Student: The target is a TfoX/Sxy family DNA transformation protein from Caulobacteraceae, or possibly one domain of it. Its sequence is: MDRPVSELRGLGTVSSRLLASVGILRESDLRALGPVEAFARVRMAADPKVSLNLLYAMQAALLGIDWRQLAPEVRRALRDEALGQRPGRS

The starting binder is a nanobody: EVQLVESGGGLVQPGGSLTLSCAASGFIFSIYNMAWYRQAPGKKRELVAGVFPSIINQYMDSVKGRFTISRDNAKNSVYLQMNSLRAEDTAVYYCAALGNGPQPLTYWGQGTLVTVSS

Structure prediction before any mutation:
Amino acid sequence: MDRPVSELRGLGTVSSRLLASVGILRESDLRALGPVEAFARVRMAADPKVSLNLLYAMQAALLGIDWRQLAPEVRRALRDEALGQRPGRS
Amino acid sequence: EVQLVESGGGLVQPGGSLTLSCAASGFIFSIYNMAWYRQAPGKKRELVAGVFPSIINQYMDSVKGRFTISRDNAKNSVYLQMNSLRAEDTAVYYCAALGNGPQPLTYWGQGTLVTVSS
Repeated sequence: MDRPVSELRGLGTVSSRLLASVGILRESDLRALGPVEAFARVRMAADPKVSLNLLYAMQAALLGIDWRQLAPEVRRALRDEALGQRPGRS
Repeated sequence: EVQLVESGGGLVQPGGSLTLSCAASGFIFSIYNMAWYRQAPGKKRELVAGVFPSIINQYMDSVKGRFTISRDNAKNSVYLQMNSLRAEDTAVYYCAALGNGPQPLTYWGQGTLVTVSS
């Protein structure tokens, strides 16, 4: 079932509005971009000061868990990817 | 055609062990996030453990220290080693390949039943 992002665990009204402002309305939209790309779009186009908690909440939502249950190494990997990874691999 | 085929379920006594296996085909296994979910009678399906491509493991608190998820990219397989089983672990266990970015589609196996009973 392709739920609105507001119905995913841990994504509330504020998160859903930010995601909607960049065209992410449903679970399938979020899965197609992935949390890192979705976060980048929000930061670039909607809120350059958006918290990393949105990034973690999106990954957790796609797993069906609360973001506080994400392992620290998972959170670290997400943060590192989102905040400016090297372009040298291209 | 994408397939996820679980095996290894069965009846086991409390304190016992089982190993679940999930054989995958039809997609690029090595770059997919893989996970085990379970659904007990009358309850919603819940995450048990996940493994990401960079060998990062995610466990729920209820199974941490008792269950181990692993993947073997050469065999396109995911495993769940379940030790110190409890009655509350009784459920149908599902293997999942989770959509996330360049692999956007999510796939589910048919499930394998684990019953923990004295």

Where does it sit?

Tutor: Across the target's helices and loops, around Arg31 and Ala32 and from Leu63 to Val74. All structures and binding effects here are predicted rather than measured. Numbering runs sequentially along each chain, without an antibody scheme.

Student: The binder's Asn100, in CDR3, grazes target Arg31, Gly34 and Pro35. Should N100V count as a gain-of-binding variant?

Tutor: No, predicted binding falls far below the start, our working design. No reliable pose emerges, so new contacts are unknown. Branched, nonpolar valine may suit this glycine-flanked turn poorly.

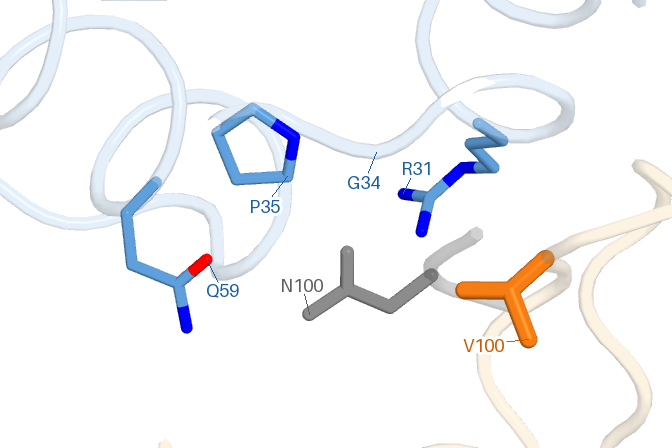
N100V near target Arg31, Gly34, Pro35 and Gln59, with the old side chain gray, the new orange and target residues blue. The close-ups each come from a single predicted structure, whose polar contacts are dashed; the description keeps to bonds found in a majority of the models.

Student: Is N100S, at that same lightly touching position, a stronger or weaker binder?

Tutor: Much weaker in the prediction, with no dependable placement. Being small and polar is apparently not enough to replace asparagine.

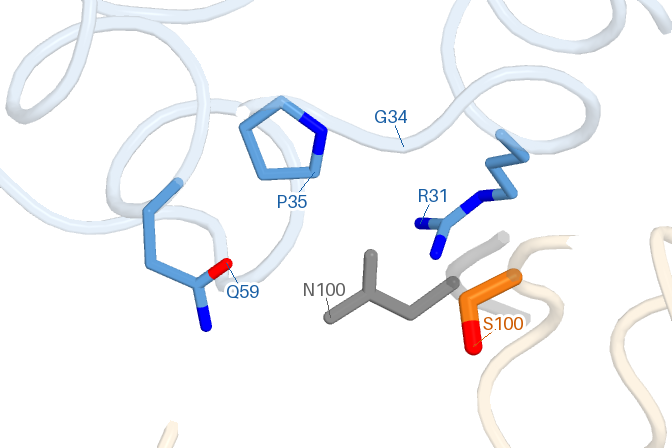
N100S beside target Arg31, Gly34, Pro35 and Gln59.

Student: Binder Gln58, in CDR2, hydrogen-bonds to the backbone of target Gln69 and Ala71 and leans on Leu70. CDR3's Pro104 rests on target Ala32. Is Q58I/N100Q/P104Y likely to be harmful?

Tutor: Yes, severe harm is predicted, and the pose is uncertain. Isoleucine cannot make glutamine's side-chain hydrogen bonds, though any of these mutations could be responsible.

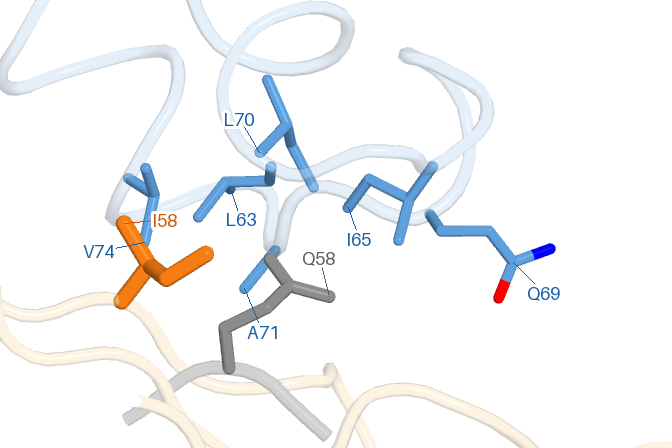
Q58I among target Ile65, Gln69, Leu70 and Ala71.

Student: The backbone of CDR3's Gly99 hydrogen-bonds to target Arg31. Does G99Y strengthen or weaken the complex?

Tutor: It greatly weakens the modelled complex, leaving no trustworthy arrangement. The loop may need glycine's backbone freedom to reach Arg31.

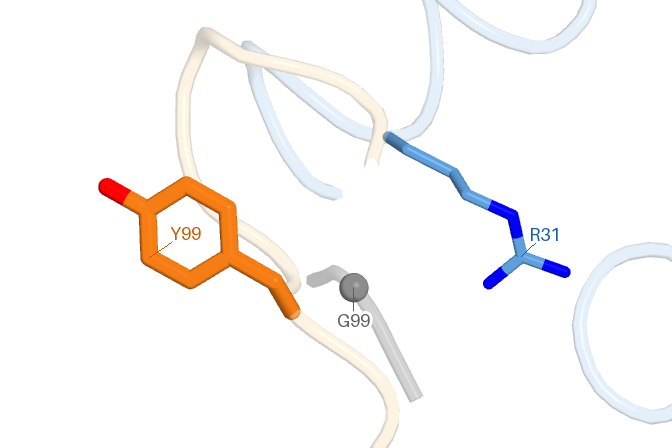
G99Y laid onto the working design's pose, near target Arg31.

Student: In CDR2, Phe52 lies against target Leu63, and Ile56 against Glu73 and Val74. Would F52A/I56T/P104S, which also replaces the proline on target Ala32, leave binding unaffected?

Tutor: No, computed binding drops sharply, with no settled pose. Lost hydrophobic surface is a plausible cause, but the mutations' shares are unclear.

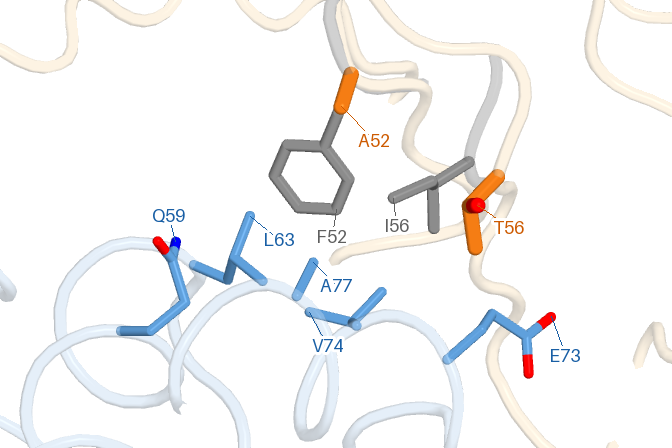
I56T and F52A laid onto the working design's pose, near target Leu63, Glu73 and Val74.

Student: Suppose I say P104D, replacing only that proline against target Ala32, impairs recognition. True?

Tutor: True, predicted recognition suffers badly, and the binder cannot be placed reliably. A carboxylate is probably a poor partner for alanine's methyl group.

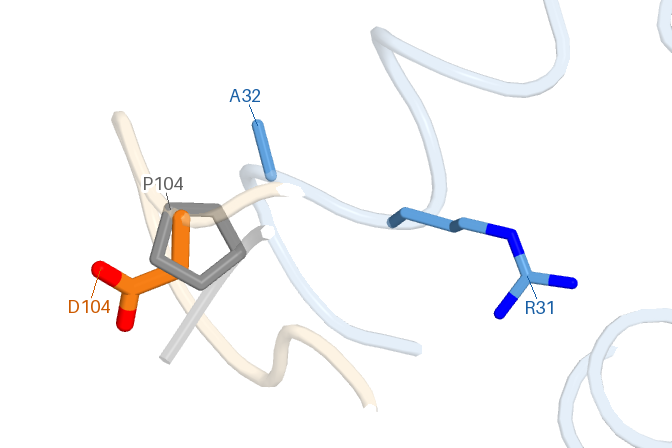
P104D beside target Arg31 and Ala32.

Student: Back at binder Asn100, which skims target Arg31, Gly34 and Pro35, does N100R gain binding?

Tutor: No, it loses predicted binding, though less than valine or serine. Arginine brushes only target Arg31, while binder Pro104 gains packing against Ser28. Asparagine may simply fit this turn best.

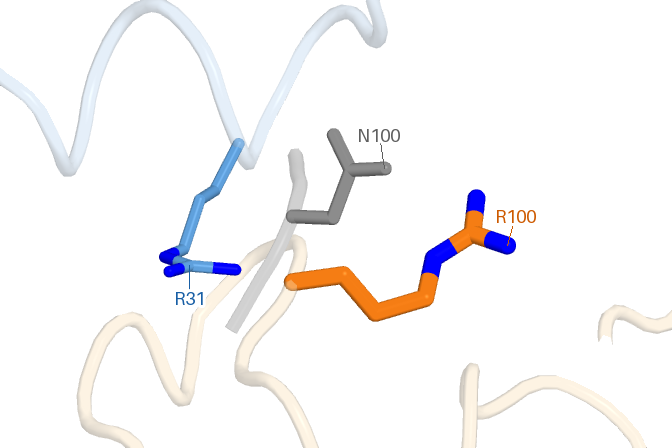
N100R near target Arg31, with the old binder laid onto the new pose.

Student: CDR3's Gly101 shares a backbone-to-backbone hydrogen bond with target Arg31. Is G101R stronger or weaker than the working design?

Tutor: Far weaker by prediction, without a credible pose. A long, positive side chain might crowd this close approach or repel Arg31.

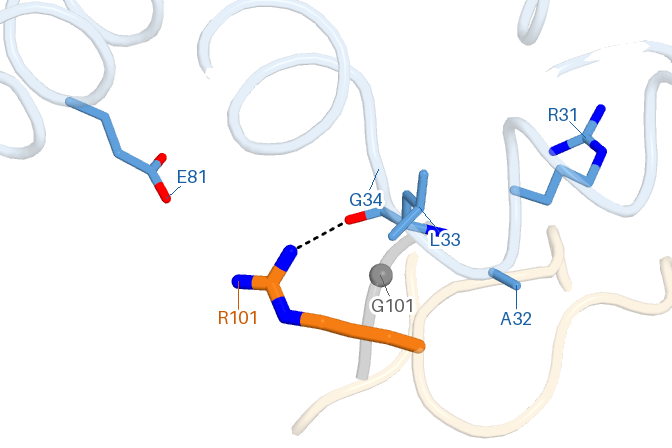
G101R near target Arg31, Ala32, Leu33 and Gly34.

Student: G99E/N100T/G101W replaces the whole stretch along target Arg31. Is harm likely?

Tutor: Yes, a large loss is expected, and no clear binding mode remains. Removing both glycines could distort the loop, although no mutation is isolated here.

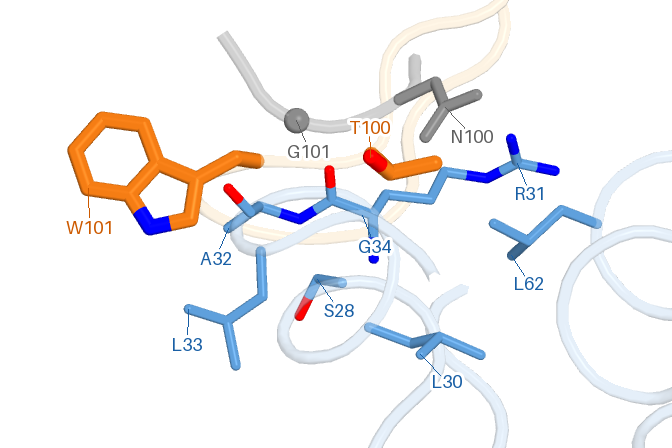
G101W and N100T laid onto the working design's pose, near target Arg31, Ala32 and Gly34.

Student: Does P104S alone, at the contact with target Ala32, strengthen or weaken the complex?

Tutor: It weakens the predicted complex. Serine still touches Ala32. Binder Asn100 and Gly101 gain backbone bonds to target Arg31 and Ala32 respectively, and binder Thr106 bonds to Arg31, but Gly99 loses its bond. Proline's rigidity may be worth more than this rearranged network.

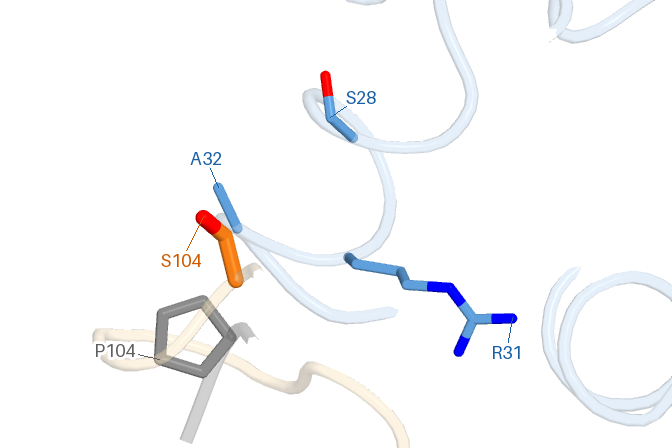
P104S with target Ser28, Arg31 and Ala32.

Student: F52M/G99Y/P104D changes residues touching target Leu63, Arg31 and Ala32, respectively. Is binding unaffected?

Tutor: No, predicted binding falls steeply, with the pose unresolved. G99Y and P104D each did that alone, so this says little about methionine.

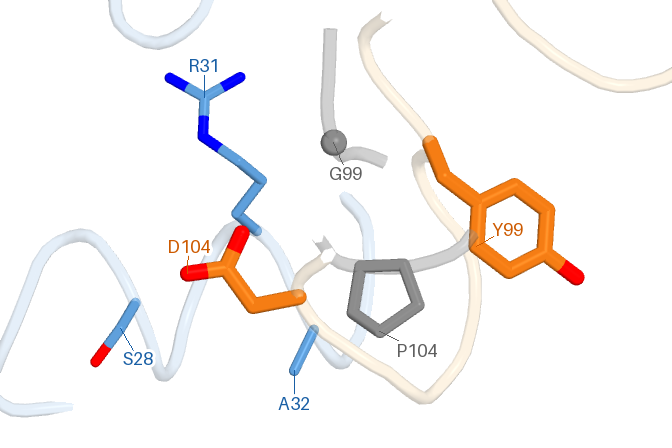
P104D and G99Y near target Ser28, Arg31 and Ala32.

Student: P104G removes the ring that meets target Ala32. Is it true that recognition suffers?

Tutor: True, and heavily, the prediction says, offering no firm placement. Glycine gives up both packing surface and stiffness, perhaps explaining why it fares worse than serine.

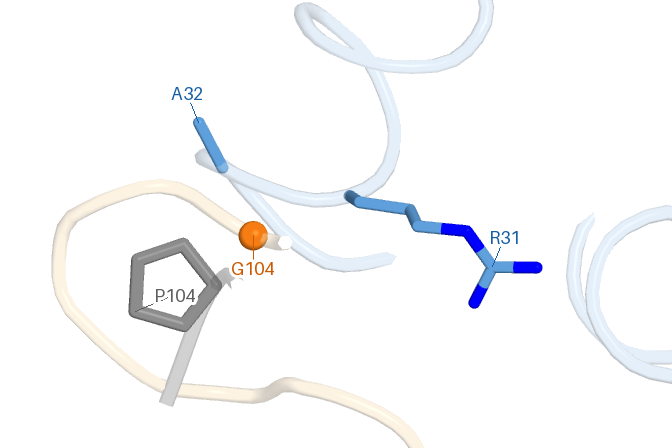
P104G laid onto the working design's pose, beside target Arg31 and Ala32.

Student: G99A adds just a methyl where the binder's backbone bonds to target Arg31. Is that a gain?

Tutor: No, it is a large computed loss, with no convincing pose. Since alanine and tyrosine both fare badly, the position probably needs glycine itself.

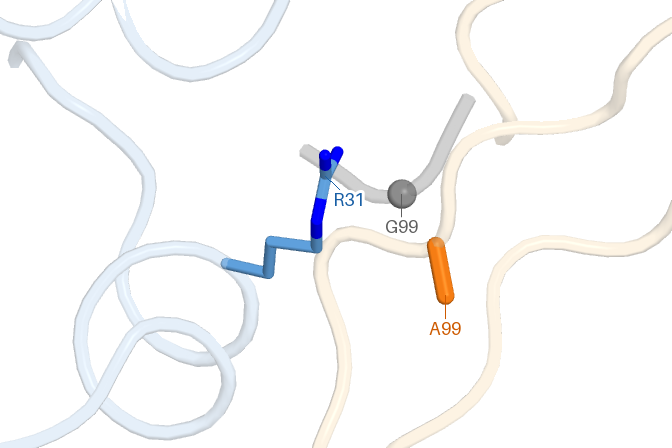
G99A beside target Arg31.

Student: CDR2's Asn57 has no lasting target contact. Is N57T a stronger or weaker binder?

Tutor: A stronger one, as predicted, and it becomes the working design. Threonine lightly touches target Ala71, Glu73 and Val74. Binder Phe52 trades target Leu63 for Gln59, and binder Met60 loses its packing on Ile65. Threonine favors extended backbones, so it may steady its neighbors Ile56 and Gln58.

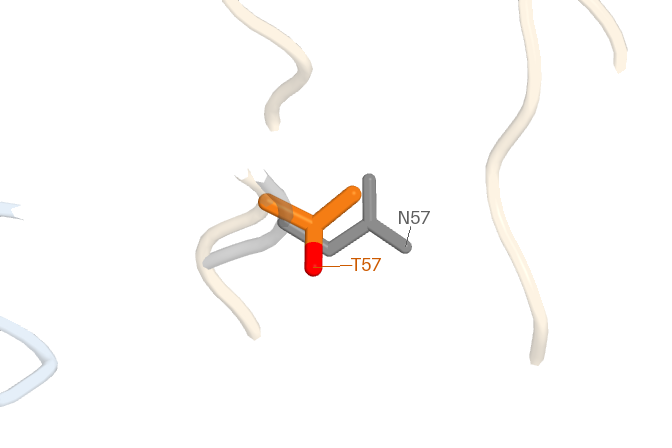
N57T, with no target residue close enough to draw.

Student: Ile55, also in CDR2, likewise lacks a persistent contact. Is adding I55G likely to hurt?

Tutor: No, it is predicted to help, and joins N57T in the working design. Glycine makes no steady contact either, though binder Met60 regains target Ile65. The contacts explain little; perhaps the turn relaxes.

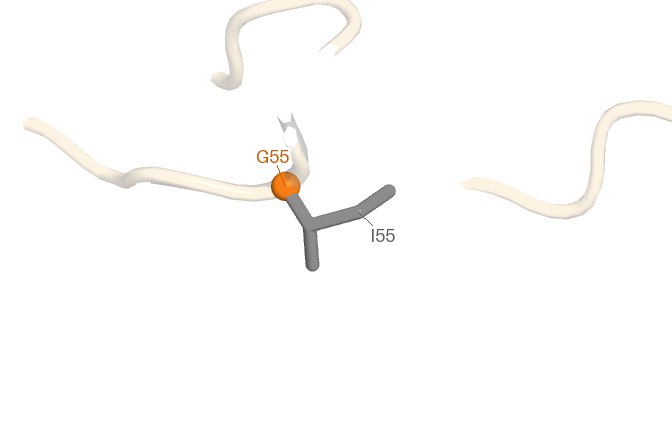
I55G, with no target residue within drawing range.

Student: CDR1's Asn33 grazes target Gln59, while CDR3's Pro102 and Leu105 have no stable contacts. Does N33T/P102R/L105Y strengthen or weaken the complex?

Tutor: It strengthens the modelled complex, and all three are kept. Thr33 has no steady contact, Arg102 makes a backbone-to-backbone bond with target Ala32, and Tyr105 brushes Ser28. Binder Asn100 now bonds to target Gln59, and Pro104 meets Ser28. CDR3 may seat better, but no single mutation can take the credit.

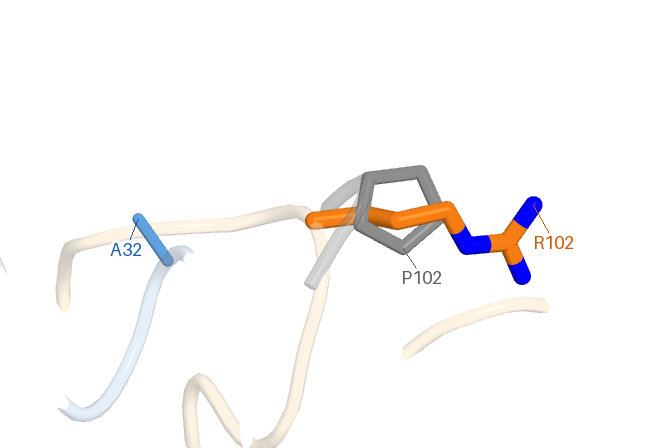
P102R beside target Ala32.

Student: Binder Phe52 now rests against target Gln59 and Val74. Would F52L leave binding unchanged?

Tutor: No, predicted binding drops far below the working design. Leucine only skims Gln59 and loses Val74, suggesting that the aromatic ring's reach matters beyond hydrophobicity.

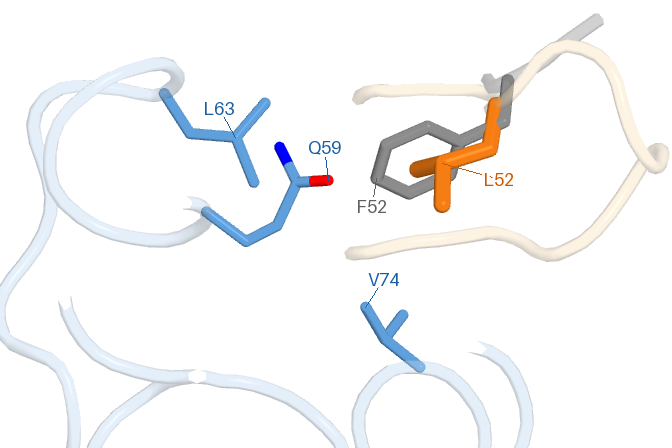
F52L among target Gln59, Leu63 and Val74.

Student: Which variant ranks best overall?

Tutor: N33T/I55G/N57T/P102R/L105Y, predicted to bind far better than the start, with a confidently modelled interface: EVQLVESGGGLVQPGGSLTLSCAASGFIFSIYTMAWYRQAPGKKRELVAGVFPSGITQYMDSVKGRFTISRDNAKNSVYLQMNSLRAEDTAVYYCAALGNGRQPYTYWGQGTLVTVSS

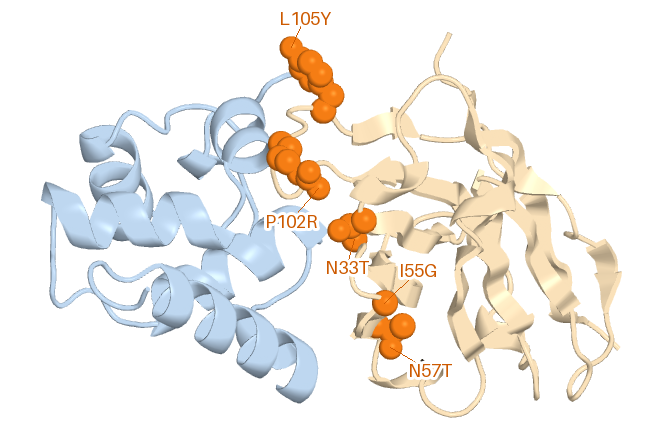
The final complex, with the target pale blue, the binder pale orange and side chains differing from the start as orange spheres.

Student: What does this target want from a binder?

Tutor: The predictions favor a CDR3 that offers backbone hydrogen bonds to target Arg31 and Ala32, through Gly99, Gly101 and Arg102. Around these, binder Asn100 bonds to target Gln59, Thr106 bonds to Arg31, and rigid Pro104 sits against Ser28.

In CDR2, they favor aromatic Phe52 against target Gln59 and Val74, hydrophobic Ile56 against Glu73 and Val74, and Gln58's amide facing the backbone of Gln69 and Ala71, although positions 56 and 58 are never varied alone. Gly55 and Thr57 seem to help indirectly. From the framework, Tyr37 bonds to target Leu63's backbone and Leu47 covers Ile65.

They disfavor side chains at binder positions 99 and 101, replacing Asn100 or Pro104, and trading Phe52's ring for a smaller aliphatic group.